The target is a WYL domain-containing protein from Paenibacillus, or possibly one domain of it.

Target sequence: MQFEMYQHHHVSRYLDRILMSILNESPCRIHYSKNSQDTSYEVQFFKISARFGQWYATGIELSTNKYRVFRCDRITSVVEEDAQSRSHKLHHL

Starting nanobody, numbered sequentially along the chain: QVQLVESGGGLVQSGDSLRLSCTASGRIVFLPIMGWYRQAPGKRRELVADITYGGTKKYADSVKGRFTISRDNTKDTVYLQMNSLKPEDTAVYYCNAVSLEEELLYWGKGTQVTVSS

Predicted complex (target, then binder):
């Protein structure tokens, strides 16, 4: 896969970590900042997409089994975790 | 909570057409993206088409020229017109909707489409 887009260094920092977590099928713990609130999620990501001039990462939140879509510029930290049995059984994509 | 209800699936012959529809109901939220995915047995769920609230459409290469997506924003309903169906289009078709405000992605229960040769 080739990168054909111009990317600002700071905005795209976590895209590589999220992409690696997708390839490794390992969950991430992320911190997400929205409306001056910081929320922690444990997510098994499976997709990165660009829409509306923004990057988004889509995954399954492991504590709730909900599908979530995160705007990547709101992610303030990404820590890849142990890939064992925390992922959803079906790996929907 | 939003619920997505699909309809329009069935058994058809190669070359036939089908029209799928999916209506979002329940808690009223803005759904900037609605669309369709499909999953054949033993395969991963794949995007078929999606459409933004403003009407911008995206299609998988395998369906371009045969499938048309549209939406009625007054009814929170998305449609998939499937023409020139092939046996390889056989799958469960899932409605999908995205709420960016909630950071949630919703799925329907799926509707079976079977295309016989």
């Amino acid at each position: 896969m080739q990168f054909e887009m111009y990317q600002h260094h700071h905005v795209s920092r976590y895209l590589d970590r999220i992409l690696m977590s997708i390839l490794n099928e390992s969950p991430c713990r992320i911190h997400y900042s929205k409306n001056s609130q910081d929320t922690s999620y444990e997510v098994q990501f499976f997709k990165i997409s660009a829409r509306f001039g923004q990057w988004y990462a889509t995954g399954i939140e492991l504590s709730t089994n909900k599908y979530r879509v995160f705007r990547c510029d709101r992610i303030t930290s990404v820590v890849e975790e142990d890939a064992q049995s925390r992922s959803h059984k079906l790996h929907h994509l | 909570q939003v619920q997505l209800v699909e309809s329009g699936g069935g058994l058809v012959q190669s070359g036939d057409s089908l029209r799928l529809s999916c209506t979002a109901s329940g808690r009223i939220v803005f759904l900037p993206i609605m669309g369709w995915y499909r999953q054949a047995p033993g395969k991963r769920r794949e995007l078929v088409a999606d459409i933004t609230y403003g009407g911008t459409k995206k299609y998988a290469d395998s369906v371009k020229g045969r499938f048309t997506i549209s939406r009625d924003n007054t009814k929170d309903t998305v449609y998939l017109q499937m023409n020139s169906l092939k046996p390889e289009d056989t799958a469960v078709y899932y409605c999908n909707a995205v709420s960016l405000e909630e950071e949630l992605l919703y799925w329907g229960k799926g509707t079976q489409v079977t295309v016989s040769s």

All structures and outcomes here are computed predictions, and none has been tested by experiment.

The first variant changes the nanobody's threonine 52 to glutamate and leucine 100 to valine. Thr52, in CDR2, rests against target Phe52, while Leu100, in CDR3, meets target Phe52, Tyr56 and Val69. The pair is computed to be very unfavorable, and the starting sequence remains the working design. No reliable binding arrangement emerges. A charge beside an aromatic ring could be responsible, as could a shorter hydrophobic side chain.

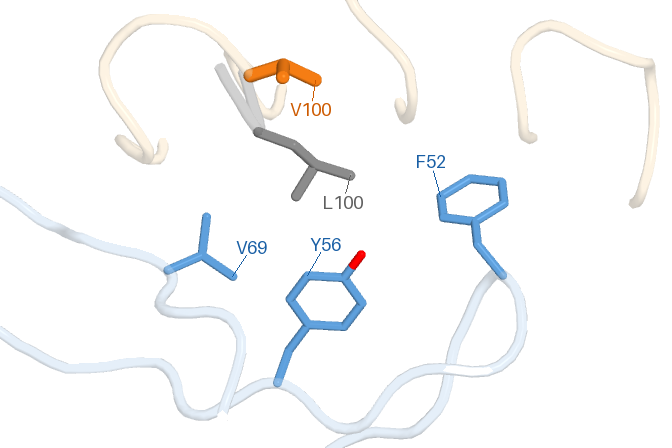
Leucine 100 to valine, laid onto the earlier design's pose by target Phe52, Tyr56 and Val69, with the old side chain gray, the new one orange and target residues blue. These views use one predicted model apiece and draw its polar contacts as dashes; a bond that most other predictions lack is treated as absent in the text.

Next come phenylalanine 30 to lysine in CDR1 and lysine 58 to glutamate in CDR2. Phe30 has no lasting contact with the target, and Lys58 sits near the similarly charged target Arg51. Predicted binding is stronger, so both replacements enter the working design. Glu58 forms a salt bridge with that arginine, Lys30 stays clear of the target, and the nanobody's Glu103 loses side-chain packing with target Val69. Turning repulsion into attraction is a plausible explanation, though neither replacement is tested alone.

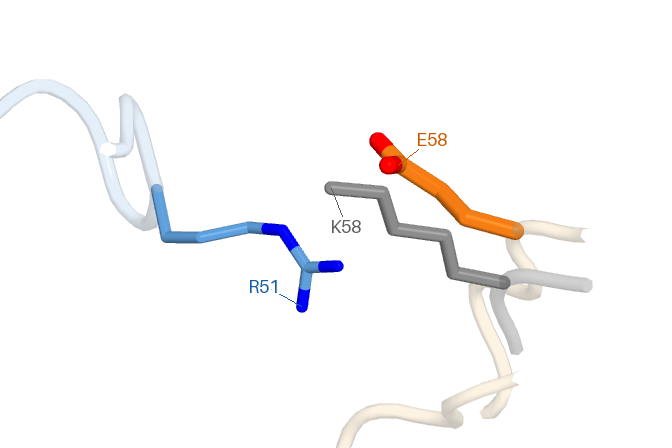
Lysine 58 to glutamate, with target Arg51.

Another variant combines proline 32 to aspartate in CDR1 with leucine 105 to glutamate in CDR3. Pro32 touches target Phe52, and Leu105 lies against target Tyr67, sharing a backbone hydrogen bond with it. This is predicted to be very harmful and is dropped. Glu105 keeps the backbone bond and gains salt bridges to target Lys47 and Arg51, but Asp32 loses touch with the target. The nanobody also shifts, breaking its links from Glu58 to target Arg51, Leu100 to target Phe52 and Glu103 to target Tyr32. The new charge pairs apparently cannot repay the disruption.

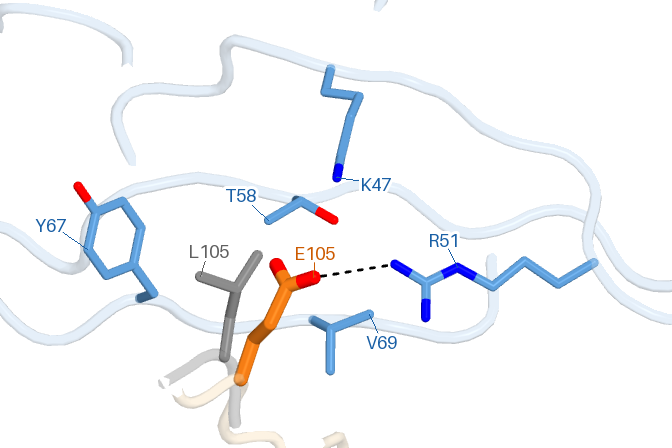
Leucine 105 to glutamate, with target Lys47, Arg51, Thr58, Tyr67 and Val69.

Leucine 100 to methionine alters the CDR3 side chain now nestled against target Phe52 and Tyr56. Predicted binding is weaker, and leucine stays. Methionine touches the same rings, so the contacts do not explain the loss. Leucine may simply fit better, with less flexibility to give up.

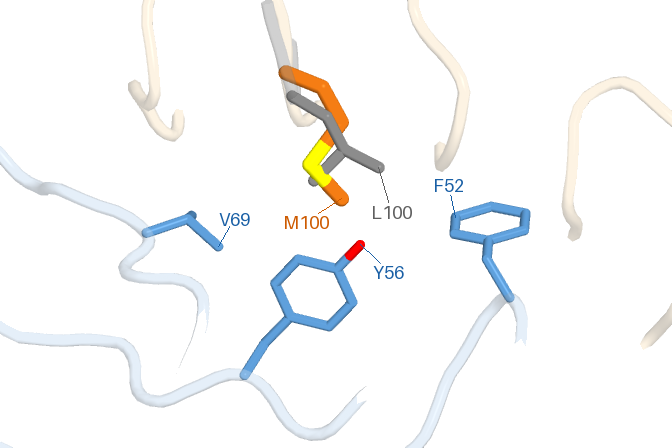
Leucine 100 to methionine, with target Phe52, Tyr56 and Val69.

Valine 98 to isoleucine and glutamate 103 to tyrosine are tried together in CDR3. Val98 only grazes target Val69. Glu103 lies against target Tyr32 and Lys34, hydrogen bonds to that tyrosine, forms salt bridges with target Lys34 and Arg74, and pairs its backbone with that of target Val69. The combination is computed to be highly unfavorable and is discarded. The nanobody finds no dependable placement. Tyrosine cannot supply the charge for those salt bridges, though the bulkier Ile98 may contribute too.

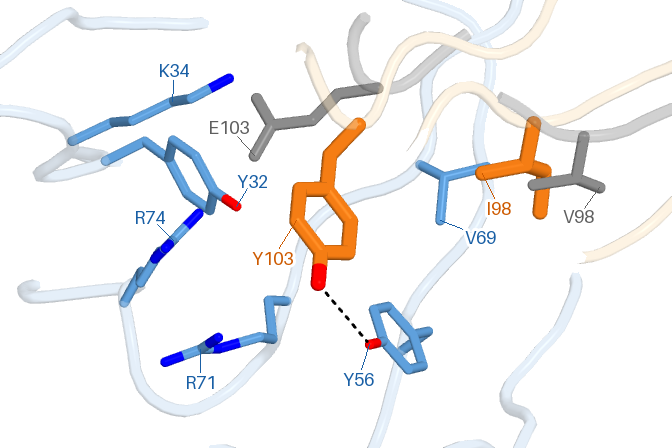
Glutamate 103 to tyrosine and valine 98 to isoleucine, with target Tyr32, Lys34, Tyr56, Val69, Arg71 and Arg74.

Leucine 104 to methionine concerns a CDR3 residue lying along target Lys66 and Arg68. The replacement is predicted to be harmful, so the working design keeps leucine. Methionine has the same neighbors, leaving the cause unclear.

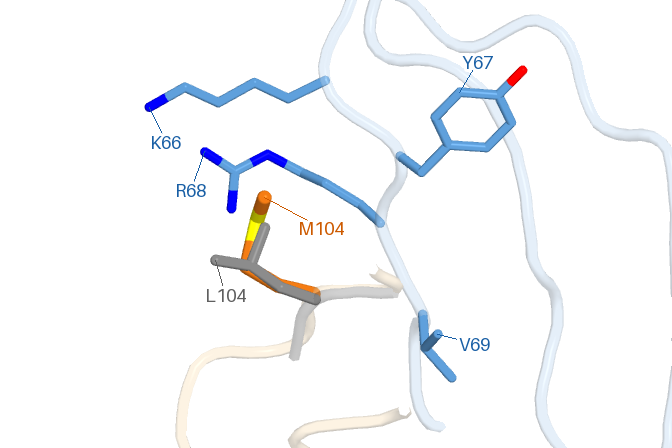
Leucine 104 to methionine, with target Lys66, Tyr67, Arg68 and Val69.

In CDR2, aspartate 50 to glutamate lengthens an acid that forms a salt bridge with target Arg51. This is computed to be favorable and joins the working design. Glu50 pairs with target Lys47 as well as Arg51. The extra methylene group probably brings its charge within reach of both.

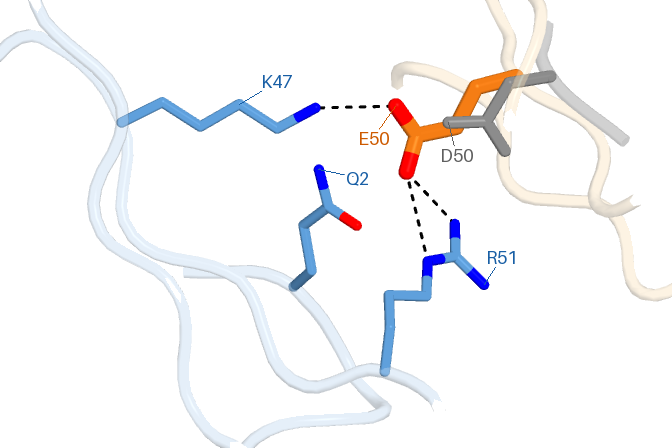
Aspartate 50 to glutamate, with target Gln2, Lys47 and Arg51.

Leucine 105 to threonine puts a small polar side chain where leucine meets target Tyr67. Predicted binding is weaker, and the replacement is set aside. The backbone hydrogen bond survives, but Thr105 trades its packing against the tyrosine for target Val69, which the nanobody's Leu100 and Glu103 now also touch. Threonine seems too short to cover the aromatic ring.

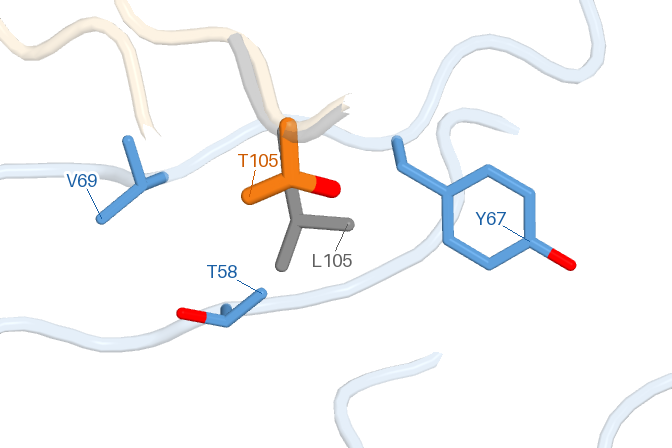
Leucine 105 to threonine, with target Thr58, Tyr67 and Val69.

The next variant pairs tyrosine 53 to tryptophan with glutamate 103 to tyrosine. Tyr53, in CDR2, has no consistent partner on the target, whereas Glu103 engages target Tyr32, Lys34, Val69 and Arg74. Predicted binding is much weaker, and neither replacement is kept. Again the complex cannot be modelled with confidence. Tyr103 is common to both variants with this result, which casts suspicion on it without isolating it.

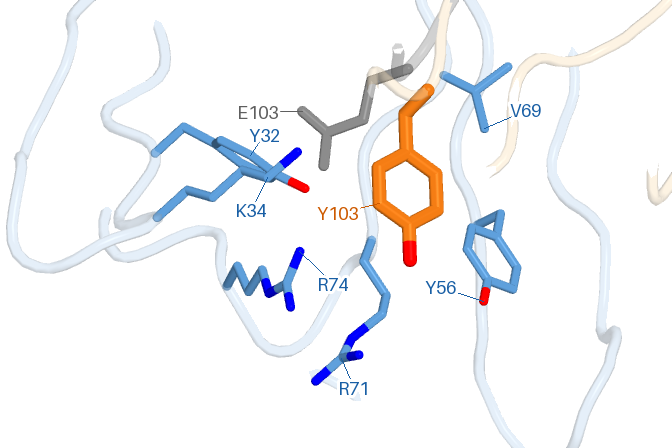
Glutamate 103 to tyrosine, with target Tyr32, Lys34, Tyr56, Val69, Arg71 and Arg74.

Glutamate 103 to aspartate shortens the side chain that spans target Tyr32, Lys34 and Arg74, while preserving its charge. The change is computed to be unfavorable, so glutamate remains. Asp103 holds its salt bridge to target Lys34 and backbone bond to target Val69, but no longer reaches the tyrosine or arginine. New backbone hydrogen bonds from the nanobody's Leu100 and Glu101 to target Lys34 do not make up the difference. Length appears to matter along with charge.

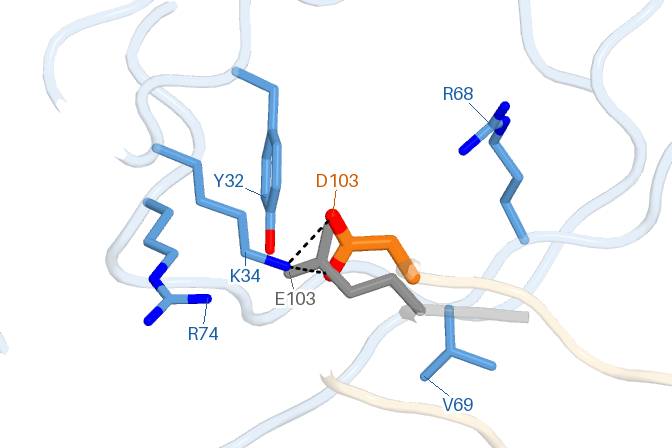
Glutamate 103 to aspartate, with target Tyr32, Lys34, Arg68, Val69 and Arg74.

Threonine 52 to alanine trims the CDR2 residue that now leans on target Arg51 and Phe52. It is predicted to be very harmful and is not adopted. Ala52 only brushes those residues, suggesting that threonine fills an important space. This sensitivity also fits the earlier variant containing Glu52.

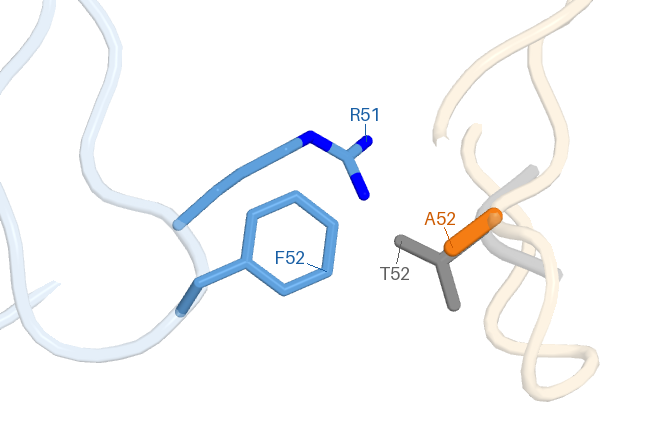
Threonine 52 to alanine, with target Arg51 and Phe52.

Glutamate 58 to asparagine is then combined with glutamate 103 to aspartate. By now Glu58 has only slight contact with target Arg51, while Glu103 retains its network with target Tyr32, Lys34 and Arg74. Predicted binding is far weaker, and the working design is unchanged. Asp103 loses the same partners as before. Asn58 settles against target Phe52, while the nanobody's Pro32 and Leu100 leave that ring and its Ile33 leaves target Arg51. Since Asp103 alone costs less, Asn58 probably adds to the damage, perhaps by removing a useful charge or disturbing this packing.

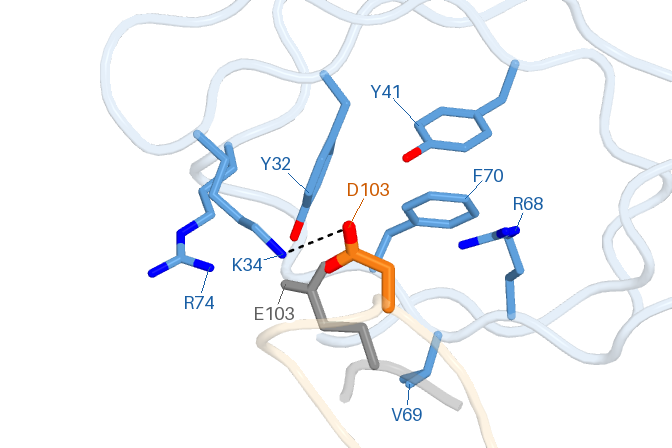
Glutamate 103 to aspartate, with target Tyr32, Lys34, Tyr41, Arg68, Val69, Phe70 and Arg74.

Leucine 105 to methionine offers a longer, unbranched side chain at the contact with target Tyr67. The replacement is predicted to be helpful and is carried into the working design. Met105 keeps both the packing and the backbone bond with that tyrosine, and extends to target Phe46 and Thr58. It likely fills space that leucine and threonine cannot reach, without introducing a charge as glutamate does.

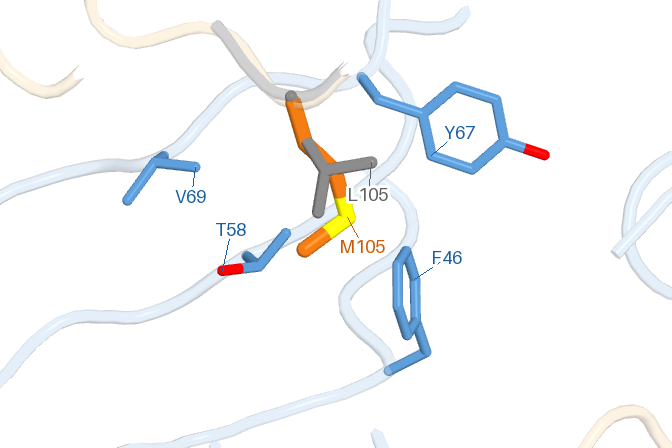
Leucine 105 to methionine, with target Phe46, Thr58, Tyr67 and Val69.

Valine 29 to threonine adds a hydroxyl at a CDR1 position with no persistent target contact. It is predicted to be harmless but brings no clear gain, so valine stays. Thr29 also remains away from the target, which probably explains the indifference.

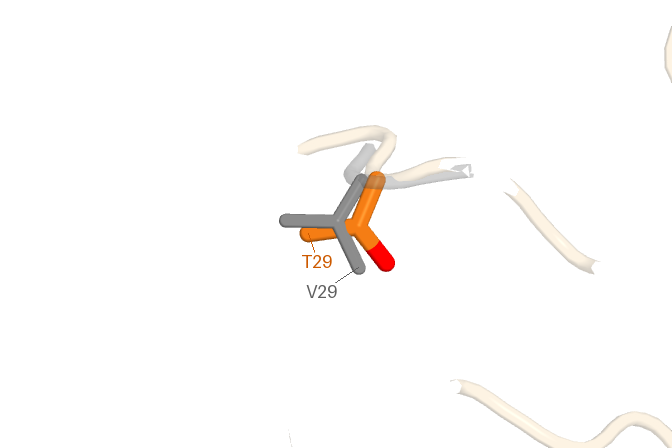
Valine 29 to threonine, with no target residue close enough to be drawn.

Proline 32 to asparagine changes the CDR1 residue resting on target Phe52. Predicted binding is about the same, and the working design retains proline. Asn32 still touches the ring, although the nanobody's Thr52 loses contact with target Arg51. Proline's rigidity seems dispensable here, and the neutral amide preserves a contact missing from the earlier variant with Asp32.

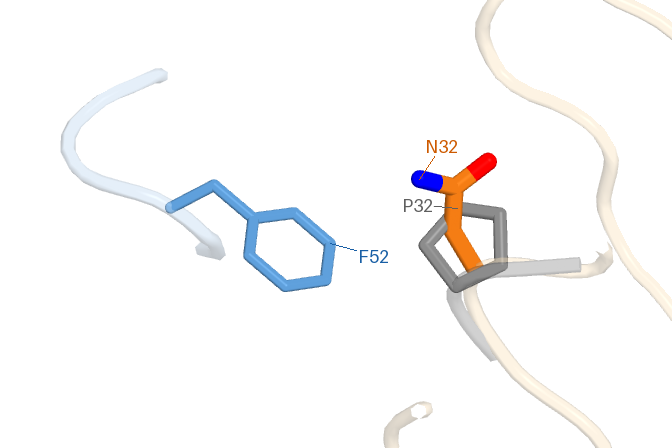
Proline 32 to asparagine, with target Phe52.

Glutamate 103 to isoleucine places a hydrophobic side chain where the acid meets target Tyr32, Lys34 and Arg74. This is computed to be strongly unfavorable and is rejected. Ile103 lies against target Tyr32, Val69 and Phe70, and makes a backbone hydrogen bond involving target Arg68. However, the salt bridges and the hydrogen bond to the tyrosine disappear, and the nanobody's Met105 slips off target Phe46. Added hydrophobic contact appears a poor substitute for the charged network.

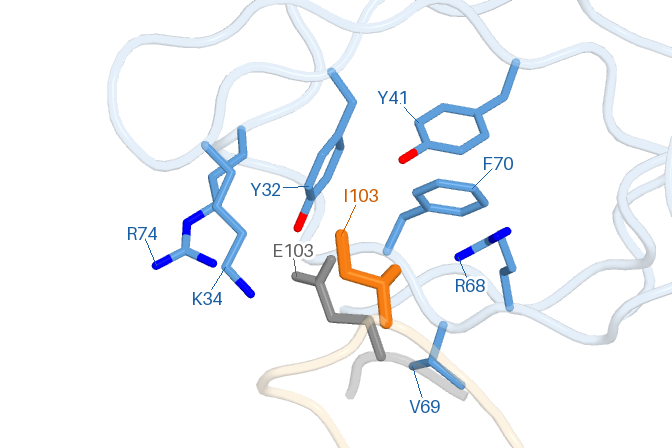
Glutamate 103 to isoleucine, with target Tyr32, Lys34, Tyr41, Arg68, Val69, Phe70 and Arg74.

The best design carries phenylalanine 30 to lysine, aspartate 50 to glutamate, lysine 58 to glutamate and leucine 105 to methionine. Its interface is modelled with confidence, and its predicted binding is much stronger than at the start.

Final sequence: QVQLVESGGGLVQSGDSLRLSCTASGRIVKLPIMGWYRQAPGKRRELVAEITYGGTKEYADSVKGRFTISRDNTKDTVYLQMNSLKPEDTAVYYCNAVSLEEELMYWGKGTQVTVSS

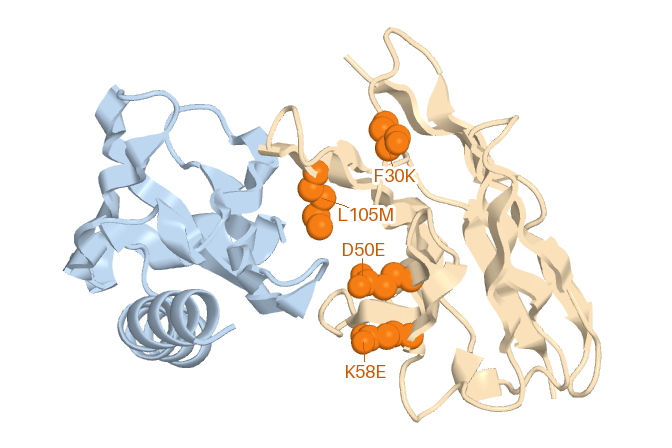
The whole final complex, with the target pale blue, the nanobody pale orange and side chains that differ from the start as orange spheres.

Against this target, the predictions favor acids long enough to reach its basic residues. The nanobody's Glu103 serves target Lys34, Arg74 and Tyr32, and its Glu50 serves target Lys47 and Arg51. An acid also seems preferable at nearby nanobody position 58, although it makes no firm contact in the final model.

The predictions also favor well-fitted, uncharged side chains against the target's aromatic rings: Thr52 and Leu100 around target Phe52 and Tyr56, and Met105 across target Phe46, Thr58 and Tyr67. Leucine is preferred at nanobody position 104, beside target Lys66, while backbone hydrogen bonds tie CDR3 to target Tyr67 and Val69. Nanobody positions 29 and 32 tolerate the neutral polar replacements tried. The changes to avoid, by these predictions, are shortening or neutralizing Glu103, shrinking residues 52 or 105, putting methionine at 100 or 104, and gaining salt bridges at the expense of the established fit.